The surface this binder covers is a strongly basic one: an arginine-rich helix and a neighboring loop, with a few small and nonpolar residues set among the positive charges. It belongs to the ribonuclease P protein component from an unclassified member of the Acidobacteriota, a protein that in bacteria assists a catalytic RNA in maturing transfer RNA. The binder is a small helical protein of 86 residues. Every structure and outcome here is computed, not measured: what each sequence change does is inferred from how a model judges the predicted interface.

Target sequence: MPGPDAHQERSSRSQTQACQGSQATHRVKGDARYRPQDRIRTRSEYKVIYDKGQRIPSASFVLFVMRNAVGRPRLGITATRRIGGAVQRNRAKRLVREIFRRHKADIDSVDIVVNARAALPGAVYARLEAEFLSRLRQFRRKTP

Starting binder sequence: SFEEILDRVEEALDRMEERLDELKENPSEEGLEKFFEKVEDMDDILDELIDEAEKRGISYDRLEELIERLEELEDEAFVIVDKMAQ

In silico complex, binder last:
Amino acid sequence: MPGPDAHQERSSRSQTQACQGSQATHRVKGDARYRPQDRIRTRSEYKVIYDKGQRIPSASFVLFVMRNAVGRPRLGITATRRIGGAVQRNRAKRLVREIFRRHKADIDSVDIVVNARAALPGAVYARLEAEFLSRLRQFRRKTP
Amino acid sequence: SFEEILDRVEEALDRMEERLDELKENPSEEGLEKFFEKVEDMDDILDELIDEAEKRGISYDRLEELIERLEELEDEAFVIVDKMAQ
């Protein structure tokens, strides 16, 4: 099983909505990077989340989501050979990391493992982004 | 030492950059697949080193620089991928 994969999001800082005309840009209201401490890294961490996390299936991925005690969201991404070759696997990871870093400031303290499906590497970014946020909201649904 | 391991990671990134320069001149699907397999290997190594740094209380500063450099190489490689798809 491949370990957690971290794609640096530094270059995307220059391509994202660095809107000069906005008041404070959303990229500066918090840390907008995918930093070392934001990564789910070890096989045992992944196993816990797979075993005990809430499974939320979707068209492009399956999310496994679990509350954490570290006070910030963390992300892990799995992309197996089923989704394609190394280029496609890494494109999937790049897309998911970009979504995470753009929304990190607004995500609760949860560990999120994204298990990529074959549709993920070819997804249109805006549709994938909406899909991710919509499914992540299902974790926050609780019975009253 | 931890710093010596980081030096070896940096050397591996130097070799990857050389490989990428070769791919810019002579692109191939096989070469790009091998390049991204190495990216995955480096990601795994960096994850292990981040975990070790956390356990020892070592600063992430140099690891962040190496991770950013790997991302830059990935971005350049995707430019080649995208050109080949045209």

In the starting model, the binder's second and third helices make the contacts. On helix 2, E33 and F36 meet the target's helix around A86, V87 and N90, E40 bridges to R89 and K93, and D47, I50, D51 and E54 run along the target's loop from P36 to T42. On helix 3, Y60 covers P36 and Q37, E64 and E68 pair with R35 and R33, and D75, F78, V81 and D82 return to the target's helix. E71 sits near an acidic target residue, E9. This design is the first incumbent; each mutant is compared with the incumbent of its moment.

Q: E37 lies on helix 2, facing the target's helix but only grazing R81, A86 and R89. What happens with E37->Q, which keeps the length but drops the charge?

A: The mutant is predicted to bind far worse, so the incumbent stays. Q37 of the binder does gain a hydrogen bond to the target's R89, but the whole pose shifts and the binder's Y60 loses its contact with the target's Q37. A likely reason is that a neutral side chain suits this positive surface less well than an acid does.

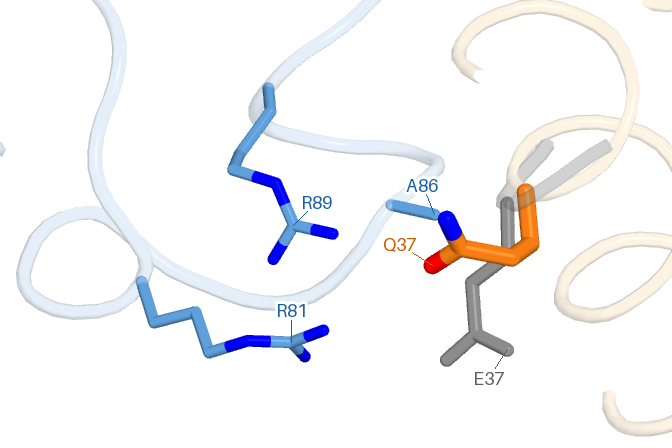
Close-up of E37->Q, with the old side chain gray, the new one orange, and the target's R81, A86 and R89 blue. In every panel, a dashed line is a polar contact in that particular model; the description keeps to bonds found in a majority of the models.

Q: F78, on helix 3, lies against the target's N90, R91 and R94. How does F78->D fare, trading a large aromatic ring for a small acid beside two arginines?

A: It comes out far behind in the prediction, and the incumbent stands. The model doesn't settle on a trustworthy placement for the mutant, so its new contacts can't be read. The acid's charge should suit the arginines, which suggests that the lost bulk and nonpolar surface matter more here.

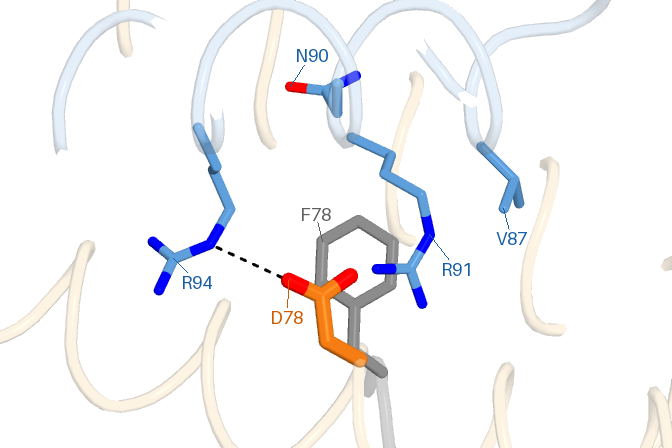
Close-up of F78->D, with the target's V87, N90, R91 and R94.

Q: Three replacements now arrive together: E33->I on helix 2, where E33 touches G85 and A86 and hydrogen-bonds to the backbone of A86; Y60->F at the start of helix 3, over P36 and Q37; and E74->D, farther along helix 3, where E74 has no steady contact. What does the trio do?

A: It is predicted to be very harmful, and none of the three is kept. The mutant has no reliable placement, so the contacts can't say which replacement is to blame. Isoleucine's inability to make the side-chain hydrogen bond of E33 is one plausible factor.

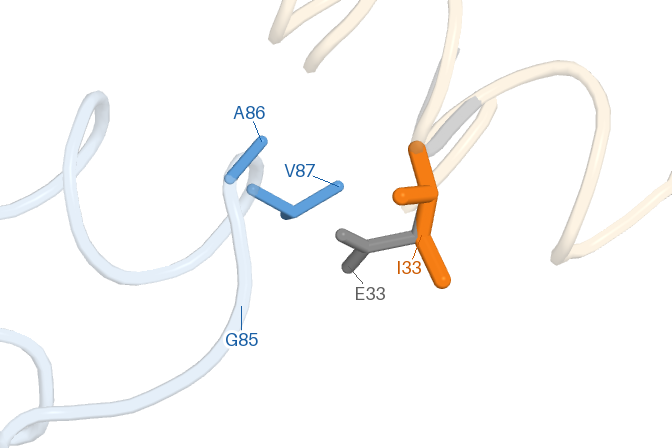
Close-up of E33->I, laid onto the earlier design's pose, with the target's G85, A86 and V87.

Q: What if E33 is changed alone, as E33->A, leaving only a small methyl group at this point on helix 2?

A: This mutant is predicted to bind far worse, and E33 remains in the incumbent. A33 only skims the target's A86 and V87; the contact with G85 and the hydrogen bond to the backbone of A86 are gone. Nearby, the binder's E37 picks up A86 and a salt bridge with R89, but E40 loses its packing against N90, and Y60 its contact with Q37. Alanine has no polar side-chain group to replace the lost hydrogen bond, which probably explains part of the drop.

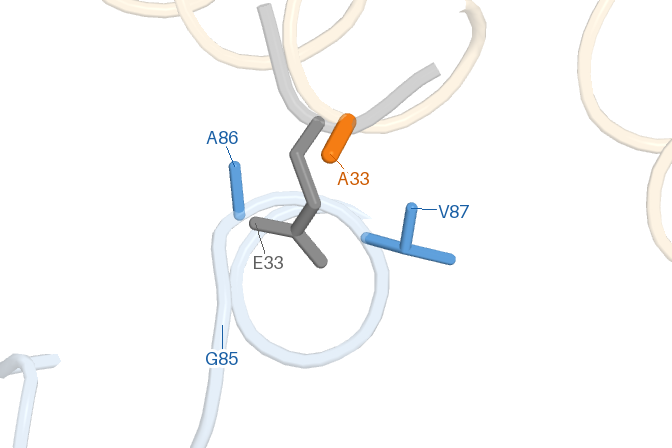
Close-up of E33->A, with the target's G85, A86 and V87.

Q: And Y60->F by itself? The ring over the target's P36 and Q37 stays, while its hydroxyl goes.

A: The mutant comes out ahead in the prediction and becomes the new incumbent, so F60 is carried forward. The ring still rests on P36 and Q37. Elsewhere on helix 3, E64 gains a salt bridge with R33 and E71 gains one with R101. The old hydroxyl made no hydrogen bond to the target in the model, so removing it may simply leave a less polar ring beside the proline.

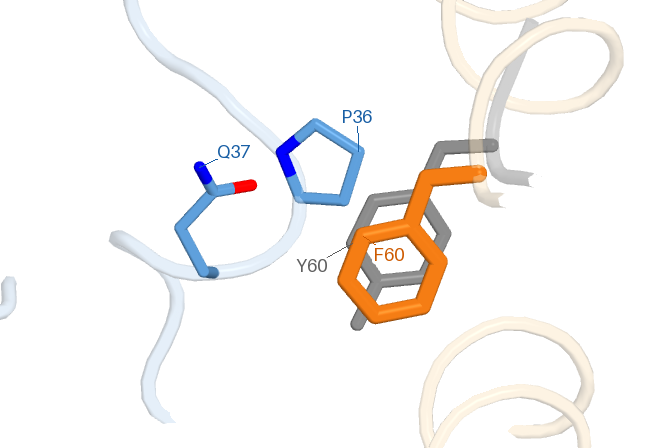
Close-up of Y60->F, with the target's P36 and Q37.

Q: The next mutant combines I50->V on helix 2, beside P36 and R41, with E68->L and D82->S on helix 3, where the two acids bridge to R33 and R91. How does it compare?

A: It is predicted to bind far worse, and the incumbent keeps all three original residues. V50 still touches P36 and R41, but neither L68 nor S82 holds a steady contact, and E33 loses its packing against A86. Giving up two negative charges opposite arginines is the likeliest cause, though the trio doesn't separate their effects.

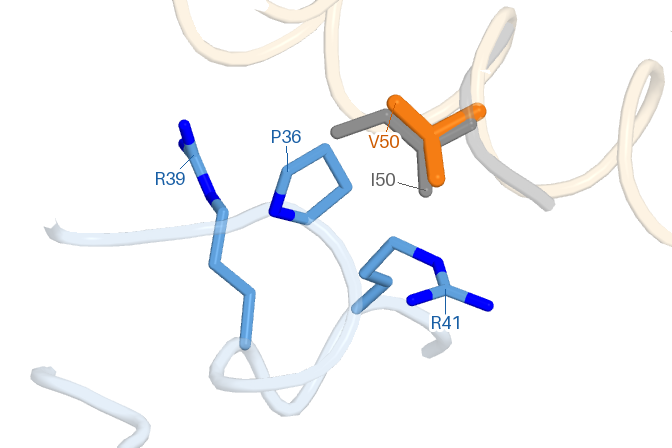
Close-up of I50->V, with the target's P36, R39 and R41.

Q: E54, near the end of helix 2, forms a salt bridge with the target's R41. Does the shorter acid in E54->D change much?

A: It is predicted to be harmless, about level with the incumbent, which is retained with E54 in place. D54 keeps the salt bridge with R41, while E64 picks up contact with R35 and I67 with P36. Both side chains carry the same negative charge, which probably matters more here than the difference in length.

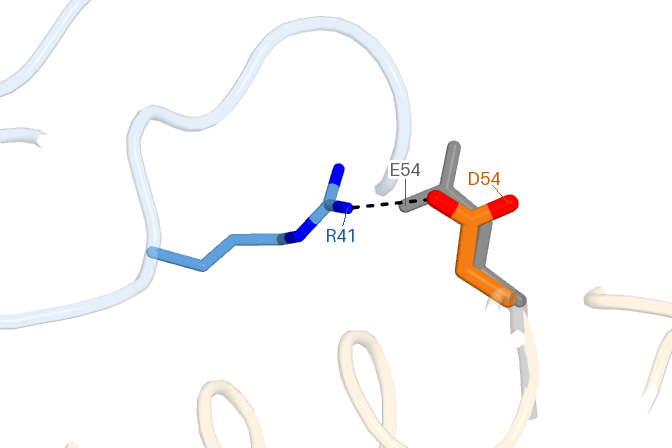
Close-up of E54->D, with the target's R41.

Q: What about F36->T on helix 2, together with E74->K and D75->L on helix 3? F36 covers A86, V87 and N90, and its backbone hydrogen-bonds to N90; E74 lies close to R97; D75 bridges to R94.

A: The mutant falls far behind in the prediction, and the incumbent is unchanged. Its placement is too uncertain for the new contacts to be described. The trio swaps an aromatic ring for a small polar side chain, puts a positive charge near arginines and removes an acid; any of these could plausibly hurt, and the result doesn't apportion the blame.

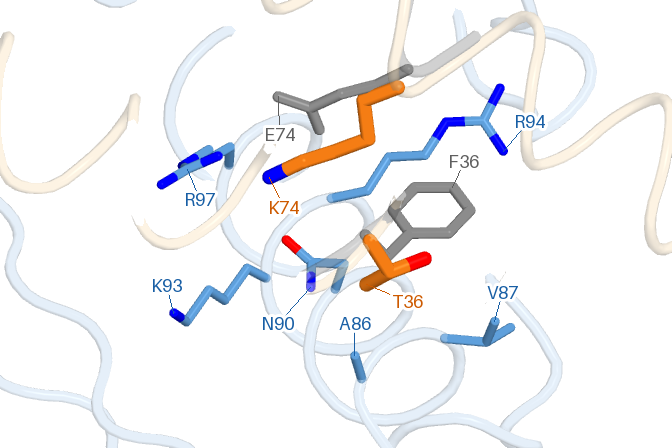
Close-up of F36->T and E74->K, laid onto the earlier design's pose, with the target's A86, V87, N90, K93, R94 and R97.

Q: D47, midway along helix 2, bridges to R39 and touches R41. Can a large aromatic do the job instead, as in D47->W?

A: The prediction puts this mutant far behind, and D47 stays. W47 does spread over P36, R39 and R41, but the salt bridge with R39 is lost and the pose shifts. D51 swaps its contact with T42 for a salt bridge with R41, and E74 gains one with R97, while D43 loses its bridge to R97 and E33 its packing against A86. Extra aromatic contact apparently doesn't make up for the missing negative charge.

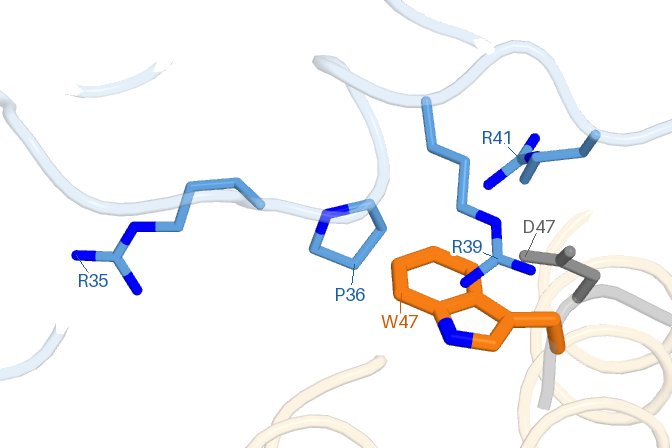
Close-up of D47->W, with the target's R35, P36, R39 and R41.

Q: Now three modest changes in size: E33->D on helix 2, and D75->E and V81->A on helix 3. In the incumbent, E33 holds the backbone of A86 and V87, D75 bridges to R94, and V81 rests on V87. Does the interface accept them?

A: No; the mutant is predicted to be very harmful, and the incumbent holds. The pose shifts, and none of the three new side chains keeps a steady contact. The salt bridges from E64 to R33 and from E71 to R101 disappear too. Both acids keep their charge, so charge alone can't explain the loss; the changes in side-chain size may have upset the fit, but which one matters most is unknown.

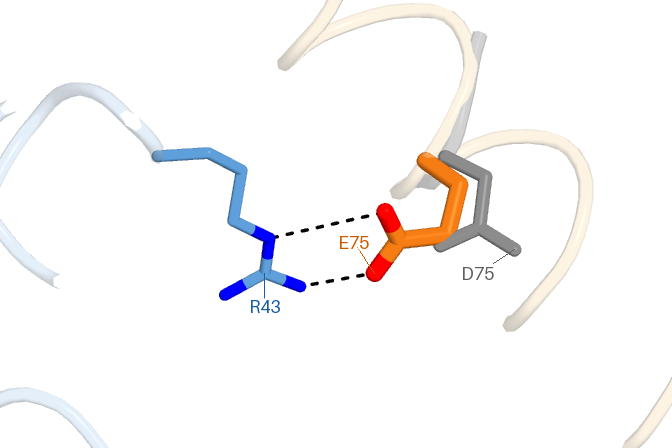
Close-up of D75->E, with the old binder laid onto the new pose and the target's R43 drawn.

Q: How does the design respond to E40->N and D51->L on helix 2 plus E64->Y on helix 3? E40 bridges to R89 and hydrogen-bonds to N90, D51 lies against T42, and E64 bridges to R33 and R35.

A: This mutant is predicted to bind far worse, so nothing carries over. N40 keeps the hydrogen bond to N90 but loses the bridge to R89. L51 still touches T42. Y64 hydrogen-bonds to R33 and covers R33 and P36, without the salt bridges. E37 gains A86 and a bridge to R89, while F60 loses P36 and E71 loses R101. Removing three acids from a face that meets so many arginines is the probable problem, taken as a group.

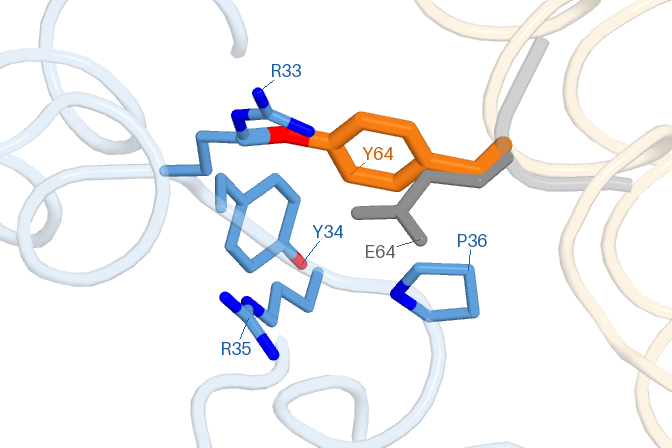
Close-up of E64->Y, with the target's R33, Y34, R35 and P36.

Q: The next trio is gentler in chemistry: I50->L and E54->D on helix 2, with E71->D on helix 3. The nonpolar residue stays nonpolar and the acids stay acids. Is that enough?

A: Not in the prediction, where the mutant comes out plainly behind and the incumbent remains. L50 touches P36, R39 and R41, and D54 keeps its bridge to R41. D71, however, pairs with R94 instead of R101, while D43 loses its bridge to R39 and D51 its contact with T42. Since E54->D was harmless alone, the other two replacements, or the combination, seem likelier sources of the loss.

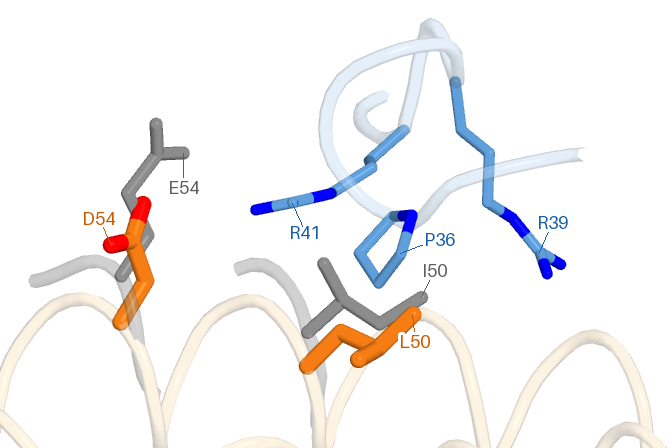
Close-up of I50->L and E54->D, with the target's P36, R39 and R41.

Q: What becomes of the complex when helix 2 takes L32->V, E33->F and D47->W at once? L32 makes only slight contact with V87, while E33 and D47 hold the positions already described.

A: The mutant is predicted to bind far worse, and the incumbent stays. The binder now sits in a different pose: F33 lands on P36 and R41, W47 on R91 and R94, and V32 has no steady contact. D47->W was already very harmful alone, so it may account for much of this. Two acids have also given way to aromatics, which can't form salt bridges.

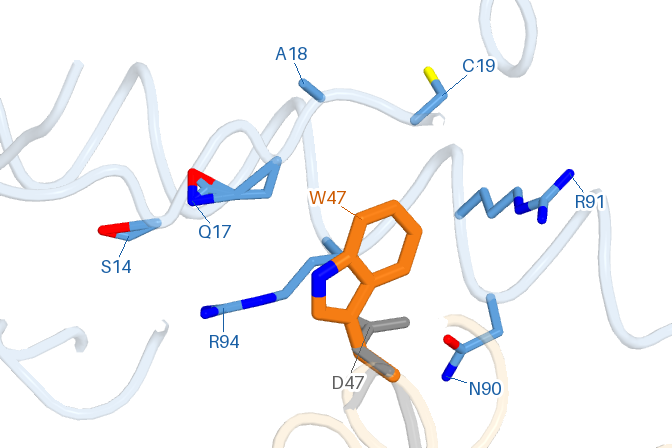
Close-up of D47->W, with the old binder laid onto the new pose and the target's S14, Q17, A18, C19, N90, R91 and R94.

Q: This mutant joins D51->H on helix 2, beside T42, with E64->Q and I67->M on helix 3. E64 bridges to R33 and R35, and I67 makes only light contact with P36 and R39. What is the net effect?

A: It is predicted to bind better, and all three replacements enter the new incumbent. H51 still touches T42. Q64 gives up both salt bridges but lies against R33, R35 and P36, and its side chain hydrogen-bonds to the backbone of Y34. M67 now reaches Y34, R35, P36 and R39. The longer, nonpolar methionine may help by covering more of the loop, but the three were not tried separately, so the credit is shared.

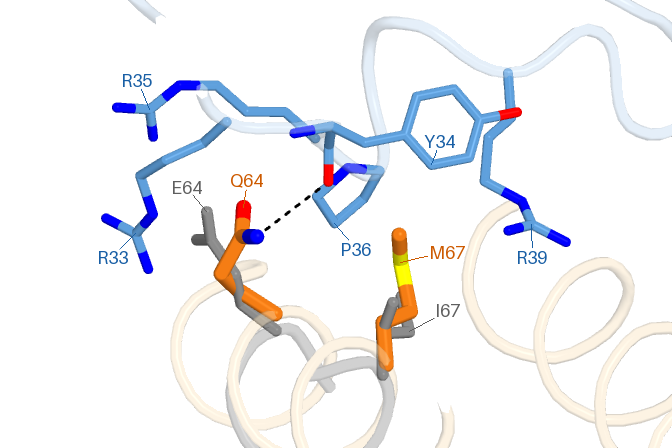
Close-up of E64->Q and I67->M, with the target's R33, Y34, R35, P36 and R39.

Q: From the new incumbent, what do E40->D on helix 2 and F60->I and F78->D on helix 3 do together?

A: They are predicted to be very harmful, and the incumbent is kept. D40 bridges to R89 and K93 and still hydrogen-bonds to N90. I60 keeps P36 but loses Q37. D78 forms salt bridges with R91 and R94, yet no longer covers N90. Around them, Q64 loses its hydrogen bond to the backbone of Y34. F78->D also fell far behind alone, so the missing ring is a likely contributor, even with new salt bridges in its place.

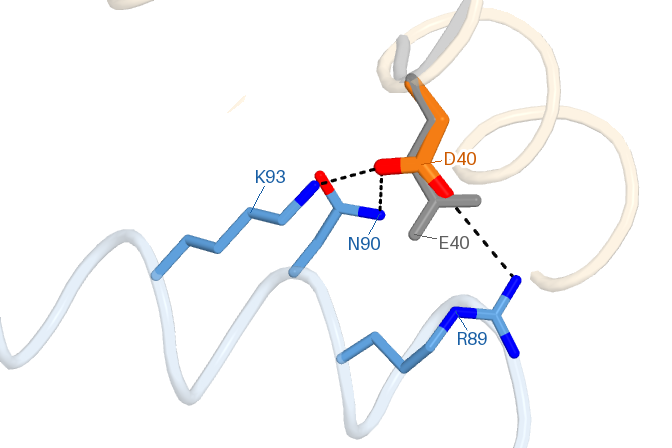
Close-up of E40->D, with the old binder laid onto the new pose and the target's R89, N90 and K93.

Q: Consider E33->D on helix 2 with L63->K and E71->A on helix 3. L63 sits lightly by P36, and E71 bridges to R101. Where does this mutant land?

A: It comes out behind in the prediction, by a plain margin, and the incumbent stands. D33 keeps a hydrogen bond to the backbone of A86 but loses the one to V87 and its packing there. K63 rests on P36, A71 has no steady contact, and F60 loses both P36 and Q37. E40 does gain a bridge to K93. Adding a positive charge and removing a negative one is a poor match for a basic surface, and probably contributes.

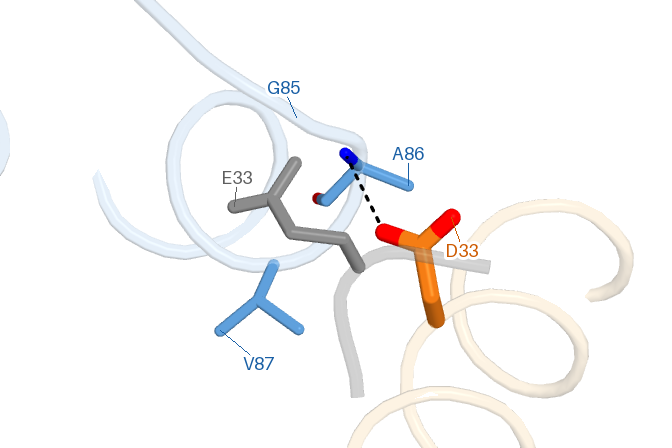
Close-up of E33->D, with the target's G85, A86 and V87.

Q: Finally, E33->L puts a larger nonpolar side chain at the head of the helix 2 contacts. Can it make use of the nearby A86 and V87?

A: Hardly; it is predicted to bind far worse, and E33 stays. L33 touches A86 but loses G85, V87 and the hydrogen bonds to the backbone of A86 and V87. As with alanine, a side chain that can't hydrogen-bond probably leaves those backbone groups unsatisfied.

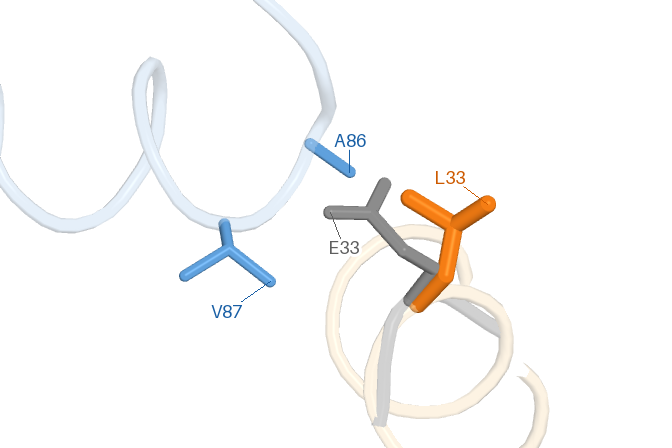
Close-up of E33->L, with the old binder laid onto the new pose and the target's A86 and V87.

The last incumbent is therefore the overall best: the starting design with Y60->F, D51->H, E64->Q and I67->M. It is predicted to bind far better than the start, though whether it binds at all is untested.

Final binder sequence: SFEEILDRVEEALDRMEERLDELKENPSEEGLEKFFEKVEDMDDILDELIHEAEKRGISFDRLQELMERLEELEDEAFVIVDKMAQ

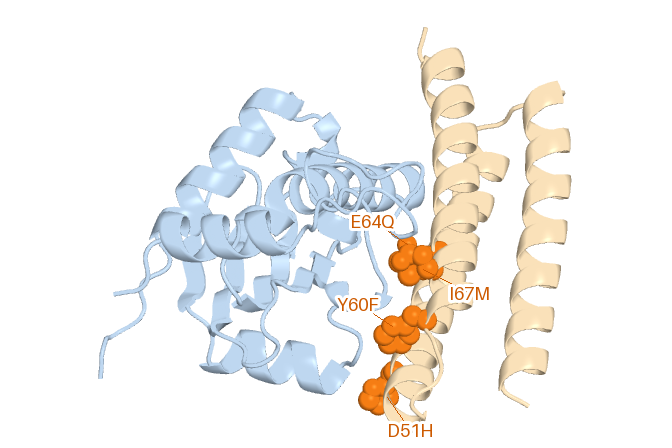
The whole final complex, with the target pale blue, the binder pale orange, and the side chains that differ from the start shown as orange spheres.

What does this target want from a binder? Above all, the predictions favor acids facing its arginines. D47 is the clearest case, since tryptophan fails there alone. E40, E68, E71, D75 and D82 fit the same pattern, but they changed only in company, so their individual weight is unproven. E37 also favors an acid, though its contacts explain little. Charge isn't required everywhere: glutamine at 64 belongs to a helpful trio, and at 54 either acid serves.

Position 33 favors glutamate, which can hydrogen-bond to the backbone of A86 and V87. Alanine and leucine fail there alone, and aspartate appears only in mutants that fall behind. Position 78 favors phenylalanine over N90, R91 and R94, and an acid is no substitute. F36 probably plays a similar part over A86, V87 and N90, on thinner evidence. Along the loop, phenylalanine at 60 suits P36 and Q37, methionine at 67 may add useful cover, and position 51 keeps its touch on T42 as aspartate, leucine or histidine.

The predictions advise against trading the acids for nonpolar side chains, adding positive charge, or counting on a new contact to repay a lost one.